Scientist: The surface our binder covers is mostly helical, with a loop at one edge and hydrophobic patches among charged side chains. It belongs to a hemerythrin HHE cation binding domain-containing protein from Sinobacterium.

The target sequence is MNTSLQIDLQQTAAAPLVAAYHRYMDELLVLQQESLVAGELSLALDFWQLHVAMLRCHAEIEDRYLEQVSAEQQASWRWPATLYLAEHRKILQFAERVEARLSAMQAPLALRQIVEEIDKQRSYKNLLEHHEEREEIALLLEMPKTAAVLTAALERDIVSQWTQLYQAQQPSLASLQQRLQRLRR

The starting minibinder, 66 residues long, is SKEEIEEKIERLMERIRSGEEPIEDFFQEFLDILDETMGDDELMEVLDDYFDDIYDLLEELAERQR

In silico complex, binder last:
Amino acid sequence: MNTSLQIDLQQTAAAPLVAAYHRYMDELLVLQQESLVAGELSLALDFWQLHVAMLRCHAEIEDRYLEQVSAEQQASWRWPATLYLAEHRKILQFAERVEARLSAMQAPLALRQIVEEIDKQRSYKNLLEHHEEREEIALLLEMPKTAAVLTAALERDIVSQWTQLYQAQQPSLASLQQRLQRLRR
Amino acid sequence: SKEEIEEKIERLMERIRSGEEPIEDFFQEFLDILDETMGDDELMEVLDDYFDDIYDLLEELAERQR
């Protein structure tokens, strides 16, 4: 199994921790797609729910502080706070459409249906990955320099809320990974 | 239509290259195109082909306007 699902909980700084959670969310999406390819709709939906819960937590925590960044604090930023806020909204809207499609499927899945769904998720993945990269190469390097108080508050919420959700997911994730491993055999 | 979406994307990319408007306007227009395509998988497929190019142009513009 890969280690993208393992997060260093001794880390408290926003930049490396957010990057680790980005990799965790990305891997959950891959496991959802792998479950679809295996024809296991129920397993795919379960991985999807873990993915989207992390995504919602991510957006909620970051939006809280991005909404408070002043024009002066972001004046030197590569991208304005409104860009990150708008991307969160669009990513969540996309996620709702993916969930609606998956929930409307009925097992057994036809092979063409699986191929078409994987292809349709490409748009969601593209938006998510570009957003994640922008946060990692710009926002999370710039915000600590110009908005240190807000960054400290963001870090506290990541450690207290996002990490707690991660930990709460671990029993379910272990169970889902066991189910997936049996299919790989 | 696929052609209409592709024309909008190409026009947007041309305007980003010119750089005569604030980056926020281009980003908002990109989000509007995304909204327009989000409900139609075939239209979204067209936009997907341009994702990297659009973001590359926006990154270049952001550097120029800093």

Colleague: Structures here are computed, not measured, as is every verdict on whether binding rises, falls or holds. Each trial is compared with the template, the best design so far. Changes are always in the binder, and the partners we name, all numbered above 70, are the target's.

Scientist: The first trial is L58W, in the binder's third helix, where leucine rests against the target's W79. What is the consequence for binding?

Colleague: Predicted binding is about the same, so the template stays. Tryptophan keeps W79 and reaches L83, while the binder's F27 loses E87. The gain and loss may cancel.

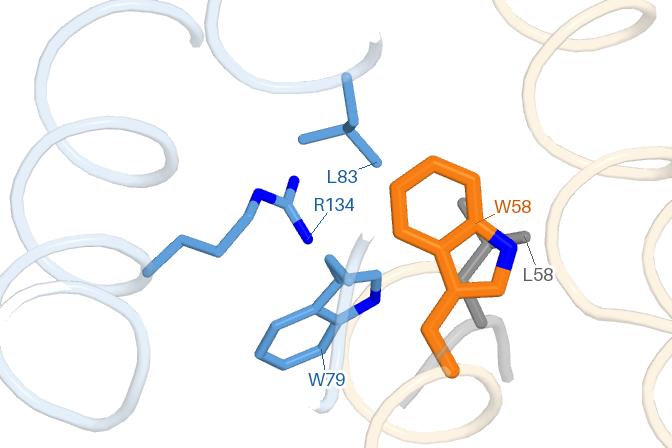
L58W near the target's W79, L83 and R134, with the old side chain gray, the new one orange and target residues blue. Only one of the repeated predictions is pictured each time, with dashes for its possible hydrogen bonds; the description keeps to bonds found in a majority of the models.

Scientist: Next come M38F and E59S. In the second helix, M38 touches Q93, F94 and R97, with a backbone hydrogen bond to R97. In the third, E59 lies against W79 and forms a salt bridge with R78. How would this pair fare?

Colleague: Likely far better, and it becomes the template. The pose shifts: F38 meets F94, R97, R101 and S123, while S59 touches R78 and W79 and hydrogen-bonds to R78's backbone. The binder's D35 also gains a salt bridge with R97. The flat ring plausibly suits its aromatic and arginine neighbours, and serine may let the loop approach, but neither earns the credit alone.

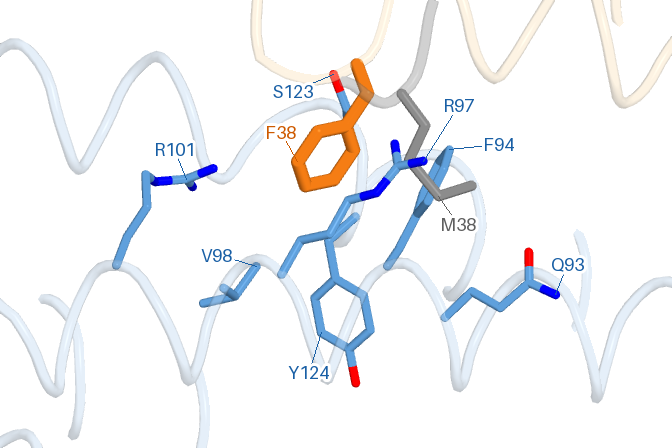
M38F among the target's F94, R97, R101 and S123.

Scientist: Take Y55L with L58A, both in the third helix. Y55 now lies against W79, E87 and R134 and hydrogen-bonds with each, while L58 touches L83. Is affinity lost?

Colleague: Yes, the predicted loss is large, and no reliable pose emerges. Leucine lacks tyrosine's ring and hydroxyl, and alanine has little reach, so either could be responsible.

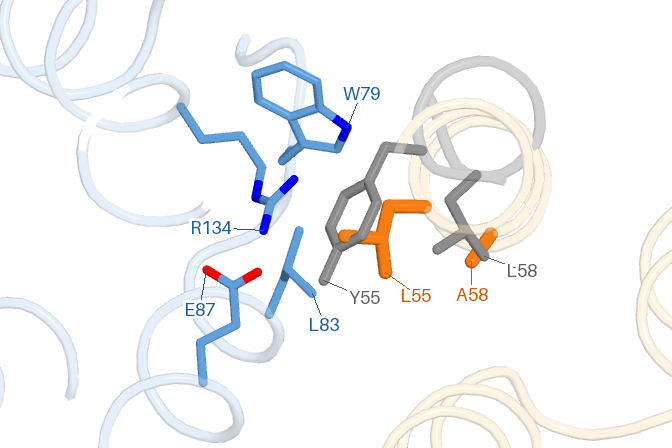
Y55L and L58A beside the target's W79, L83, E87 and R134.

Scientist: What follows from F27Y with G39D? F27, in the second helix, sits against L83, A86 and E87. G39, in the loop after it, makes a backbone hydrogen bond to S123.

Colleague: Much weaker predicted binding. In a shifted pose, Y27 hydrogen-bonds to E87 but leaves A86, and D39 pairs with R97. The binder's I23, E24 and L34 lose contacts, which the new polar bonds apparently cannot repay.

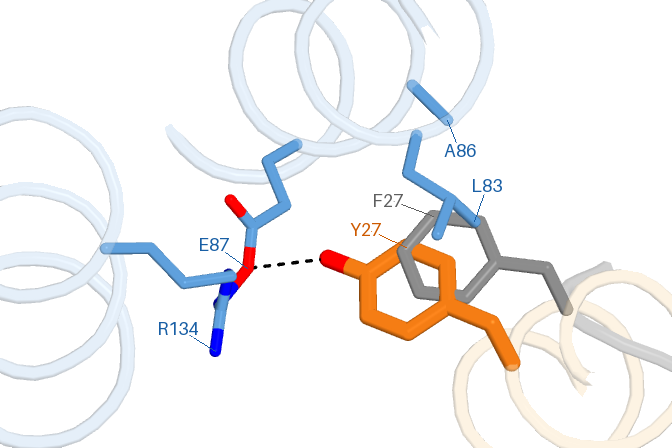
F27Y near the target's L83, A86 and E87.

Scientist: Suppose F27Y comes with S59D instead, replacing the serine that bonds to R78's backbone and touches W79. How would that compare?

Colleague: Likely far worse, with no trustworthy placement of the binder. Aspartate may fit poorly so near the loop's backbone, but the tyrosine is equally suspect.

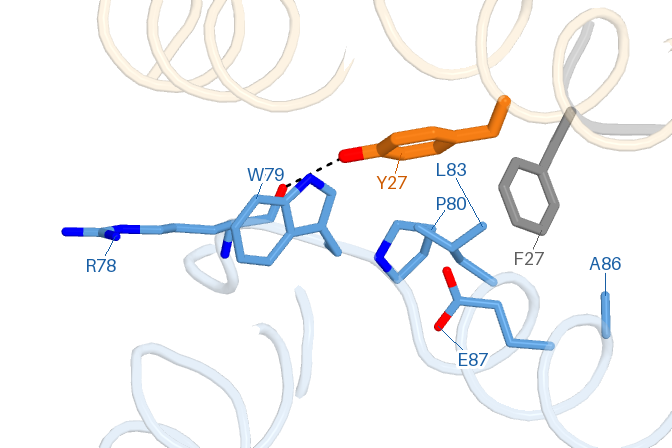
F27Y with the target's P80, L83, A86 and E87.

Scientist: Now D48Q with Y55L. D48, in the third helix, hydrogen-bonds to N126 and H130, and Y55 links W79, E87 and R134. Does affinity fall?

Colleague: Yes, sharply in the prediction, and the pose is uncertain. Y55L has appeared in a similar loss, which suggests the tyrosine matters, though removing D48's charge could contribute.

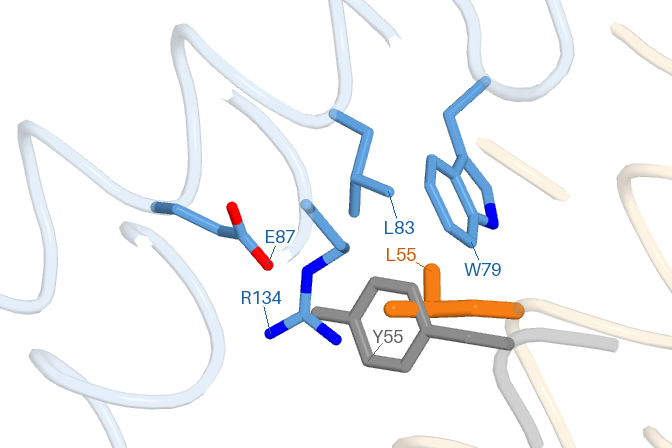
Y55L by the target's W79, E87 and R134.

Scientist: What about L31Q with L58Y? L31, in the second helix, leans on A86 and K90, and L58 on L83.

Colleague: Computed binding is greatly reduced, without a dependable pose. Both changes bring polar groups to hydrophobic contacts, where shedding water may be costly. Their effects cannot be separated.

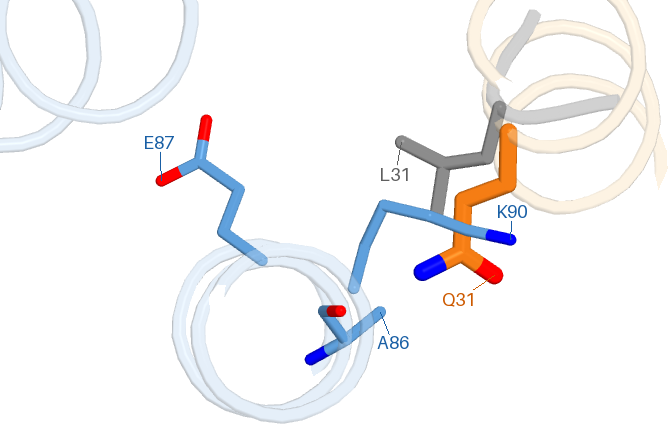
L31Q near the target's A86, E87 and K90, with the variant laid onto the earlier design's pose.

Scientist: Were the binder to carry E24R and Y55F, how would it do? E24, in the second helix, touches T82, and Y55 has its hydrogen bonds to W79, E87 and R134.

Colleague: Likely far worse. The binder shifts, R24 only grazes P80, and F55 lies against H130 and R134 with its hydrogen bonds gone. A ring alone may be insufficient there, although the charge reversal at 24 clouds that inference.

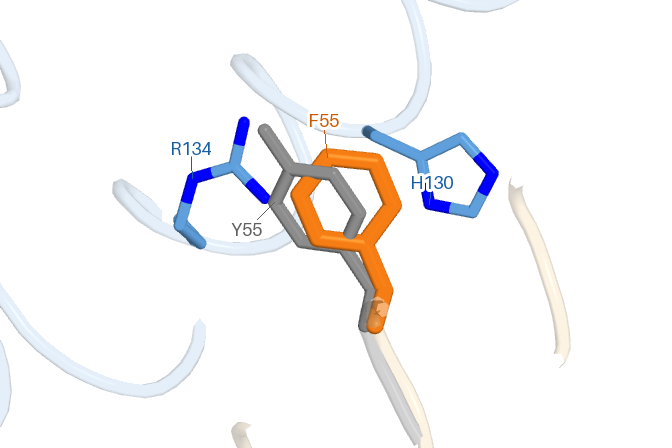
Y55F beside the target's H130 and R134, with the old binder laid onto the new pose.

Scientist: D41A alters an aspartate early in the third helix, which pairs with R122 but sits near the similarly charged D119. Does it cost affinity?

Colleague: No, predicted affinity is roughly preserved, and the template stays. Alanine touches D119 and R122. Losing an attraction and a repulsion together may even out.

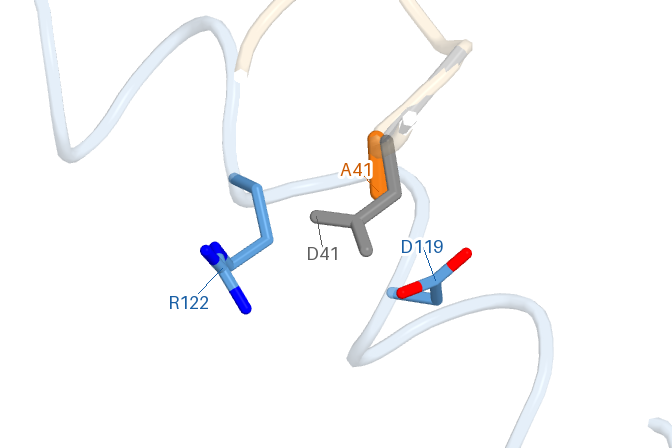
D41A next to the target's D119 and R122.

Scientist: D35Q replaces the second-helix aspartate that forms salt bridges with K90 and R97. What is the effect?

Colleague: A large drop in predicted binding, and no convincing pose. Glutamine is longer and neutral, so the likely lesson is that this basic patch needs a negative partner.

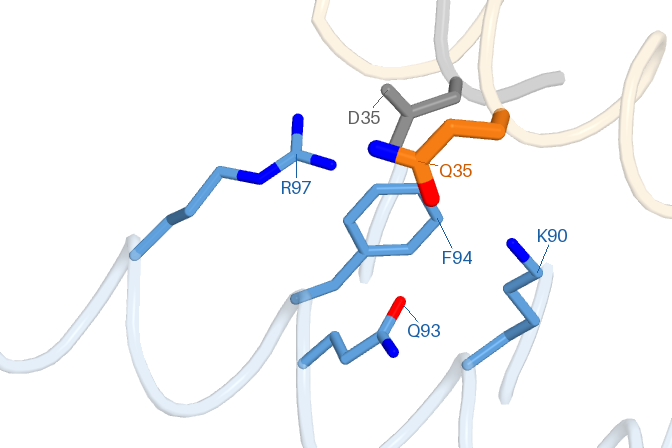
D35Q near the target's K90, F94 and R97.

Scientist: How would F27Y fare alone, adding just a hydroxyl to the ring that meets L83, A86 and E87?

Colleague: Likely far worse. Tyrosine touches P80 and L83 but leaves A86 and E87, and the binder's I23, E24 and L31 lose contacts. The hydroxyl seems hard to accommodate without disturbing the second helix. It could account for the earlier losses involving F27Y, leaving its companion changes unjudged.

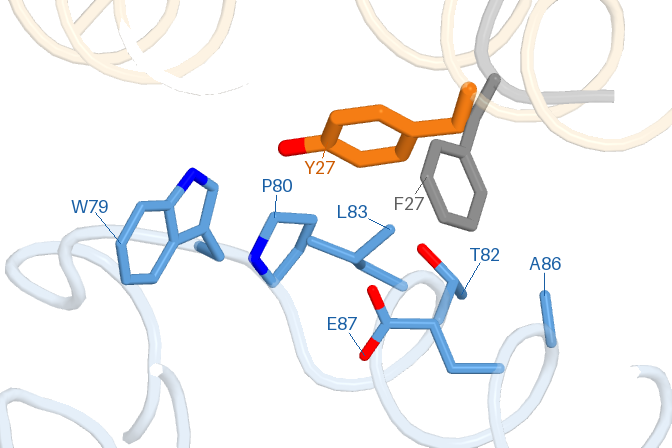
F27Y with the target's P80, L83, A86 and E87.

Scientist: Pair that change at F27 with E45A, which replaces a third-helix glutamate salt-bridged to R122. Is affinity lost?

Colleague: Yes, predicted affinity falls, though less steeply. Y27 hydrogen-bonds to T82 and keeps L83 and A86, but the binder's E24 loses T82, and A45 has no lasting partner. Tyrosine's different seating might soften the loss, but the contacts don't show why E45A would allow it.

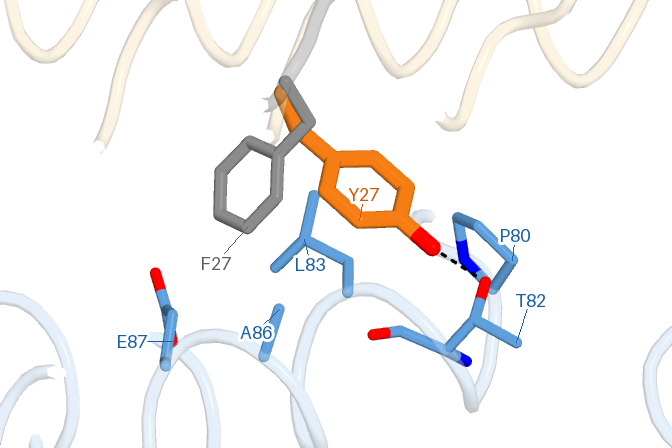
F27Y beside the target's T82, L83 and A86.

Scientist: And E45A with D56E? E45 pairs with R122, and D56, further along the same helix, with R78.

Colleague: Reduced predicted binding. E56 keeps the R78 salt bridge, while A45 makes no stable contact. The missing R122 pairing is the likelier cause, though the longer acid isn't cleared.

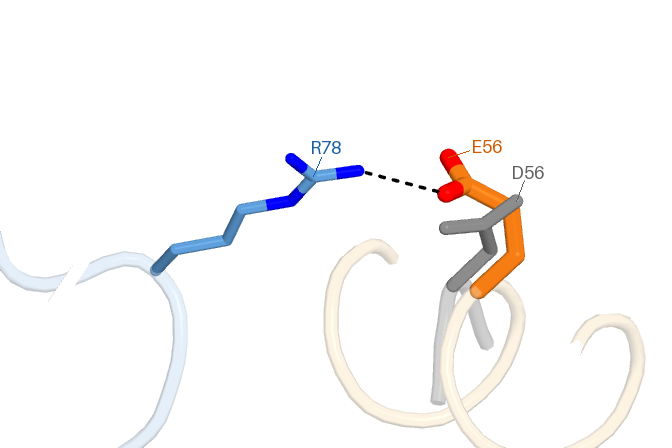
D56E and the target's R78.

Scientist: Suppose the binder carries F27L and D35N, changing the ring against L83, A86 and E87 and the acid between K90 and R97. How would it compare?

Colleague: Likely far worse, and it finds no credible pose. Asparagine keeps aspartate's size without its charge, so this agrees with D35Q, but losing the ring may also hurt.

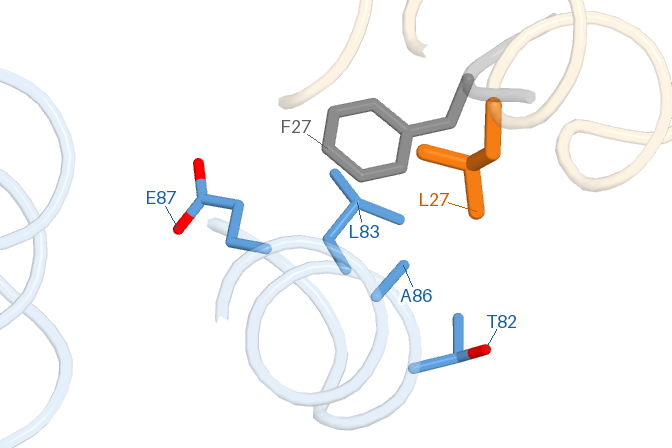
F27L near the target's L83, A86 and E87, with the variant laid onto the earlier design's pose.

Scientist: M44V changes a third-helix methionine lying against S123 and N126. Does it lose affinity?

Colleague: No, it is predicted to gain affinity and becomes the template. Valine keeps those partners, while the binder's L34 loses F94 and its D48 loses the hydrogen bond to N126. The contacts don't explain the gain; perhaps a compact, less flexible side chain settles more easily here.

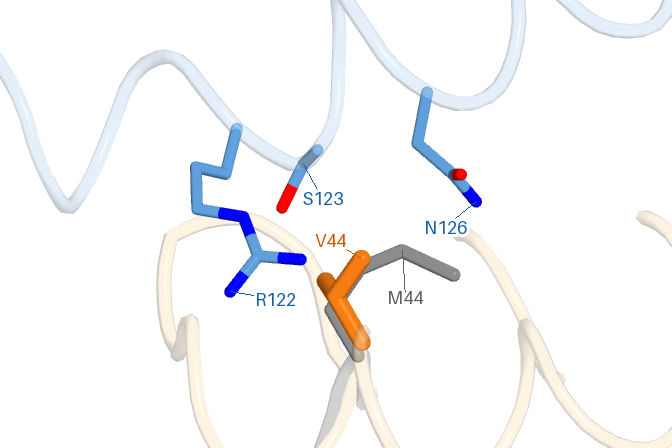
M44V by the target's R122, S123 and N126.

Scientist: What comes of D48L with F51W, both in the third helix? D48 touches N126 and hydrogen-bonds to H130, and F51 rests against L127 and H130.

Colleague: Predicted binding is much reduced. L48 keeps N126 but cannot hydrogen-bond to H130, W51 finds no new partner, and the binder's I23, D41 and V44 lose contacts. The missing bond or the added bulk could be responsible.

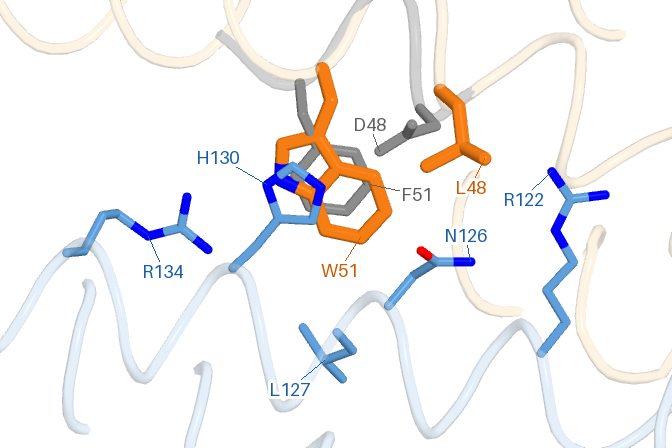
F51W and D48L near the target's N126, L127 and H130.

Scientist: How would L58A do by itself, shortening the leucine that touches L83?

Colleague: Likely worse. Alanine scarcely reaches L83, suggesting this spot needs hydrophobic bulk. The loss is milder than with Y55L alongside, which again points to Y55, although the template has since changed.

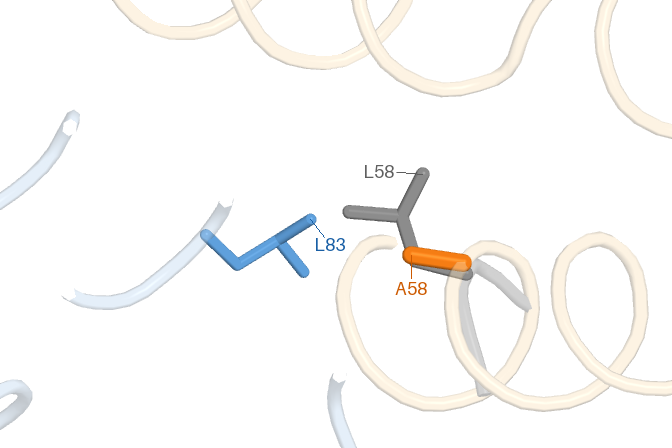
L58A and the target's L83.

Scientist: Consider G39D with L58F. The loop glycine bonds to S123 through its backbone, and the leucine meets L83. Is affinity lost?

Colleague: No, predicted affinity rises, and this becomes the template. D39 forms a salt bridge with R101, F58 stays against L83, and the binder's F38 gains V98 and trades its packing against S123 for a backbone hydrogen bond. Charge pairing and a broader hydrophobic contact are both plausible reasons, and neither is isolated.

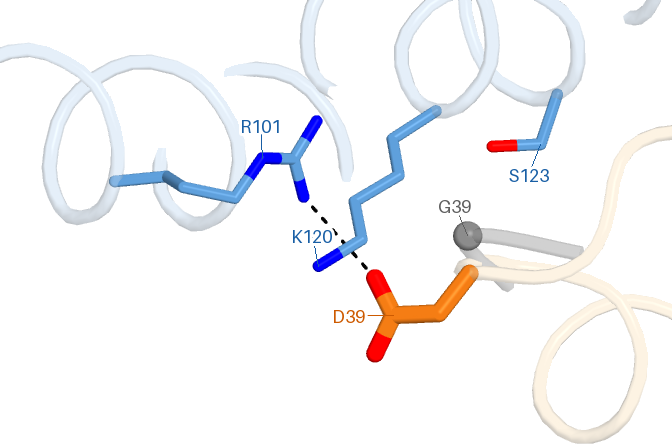
G39D near the target's R101, K120 and S123.

Scientist: Which design is best overall?

Colleague: That one, carrying M38F, G39D, M44V, L58F and E59S. It is predicted to bind far better than the start, with a confidently modelled interface.

Its sequence is SKEEIEEKIERLMERIRSGEEPIEDFFQEFLDILDETFDDDELVEVLDDYFDDIYDLFSELAERQR

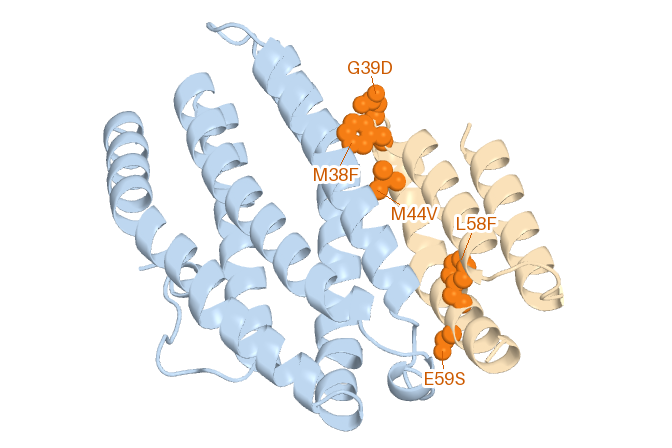
The whole final complex, with the target pale blue, the binder pale orange and side chains that differ from the start as orange spheres.

Scientist: So what does this target want from a binder?

Colleague: The predictions favor hydrophobic cover for the target's L83, from phenylalanine at binder position 27 and a substantial side chain at 58. They favor aspartate at 35 facing K90 and R97, and valine over methionine at 44. Phenylalanine at 38 against F94, aspartate at 39 near R101 and serine at 59 beside R78 all belong to the best design, though each arrives with another change. Paired changes also suggest keeping Y55 for its bonds to W79 and E87, L31 and F51 for packing, D48 for H130, and an acid at 45. Position 41 tolerates alanine. The changes they most clearly discourage are adding a hydroxyl at 27, neutralising 35 and shrinking 58 to alanine.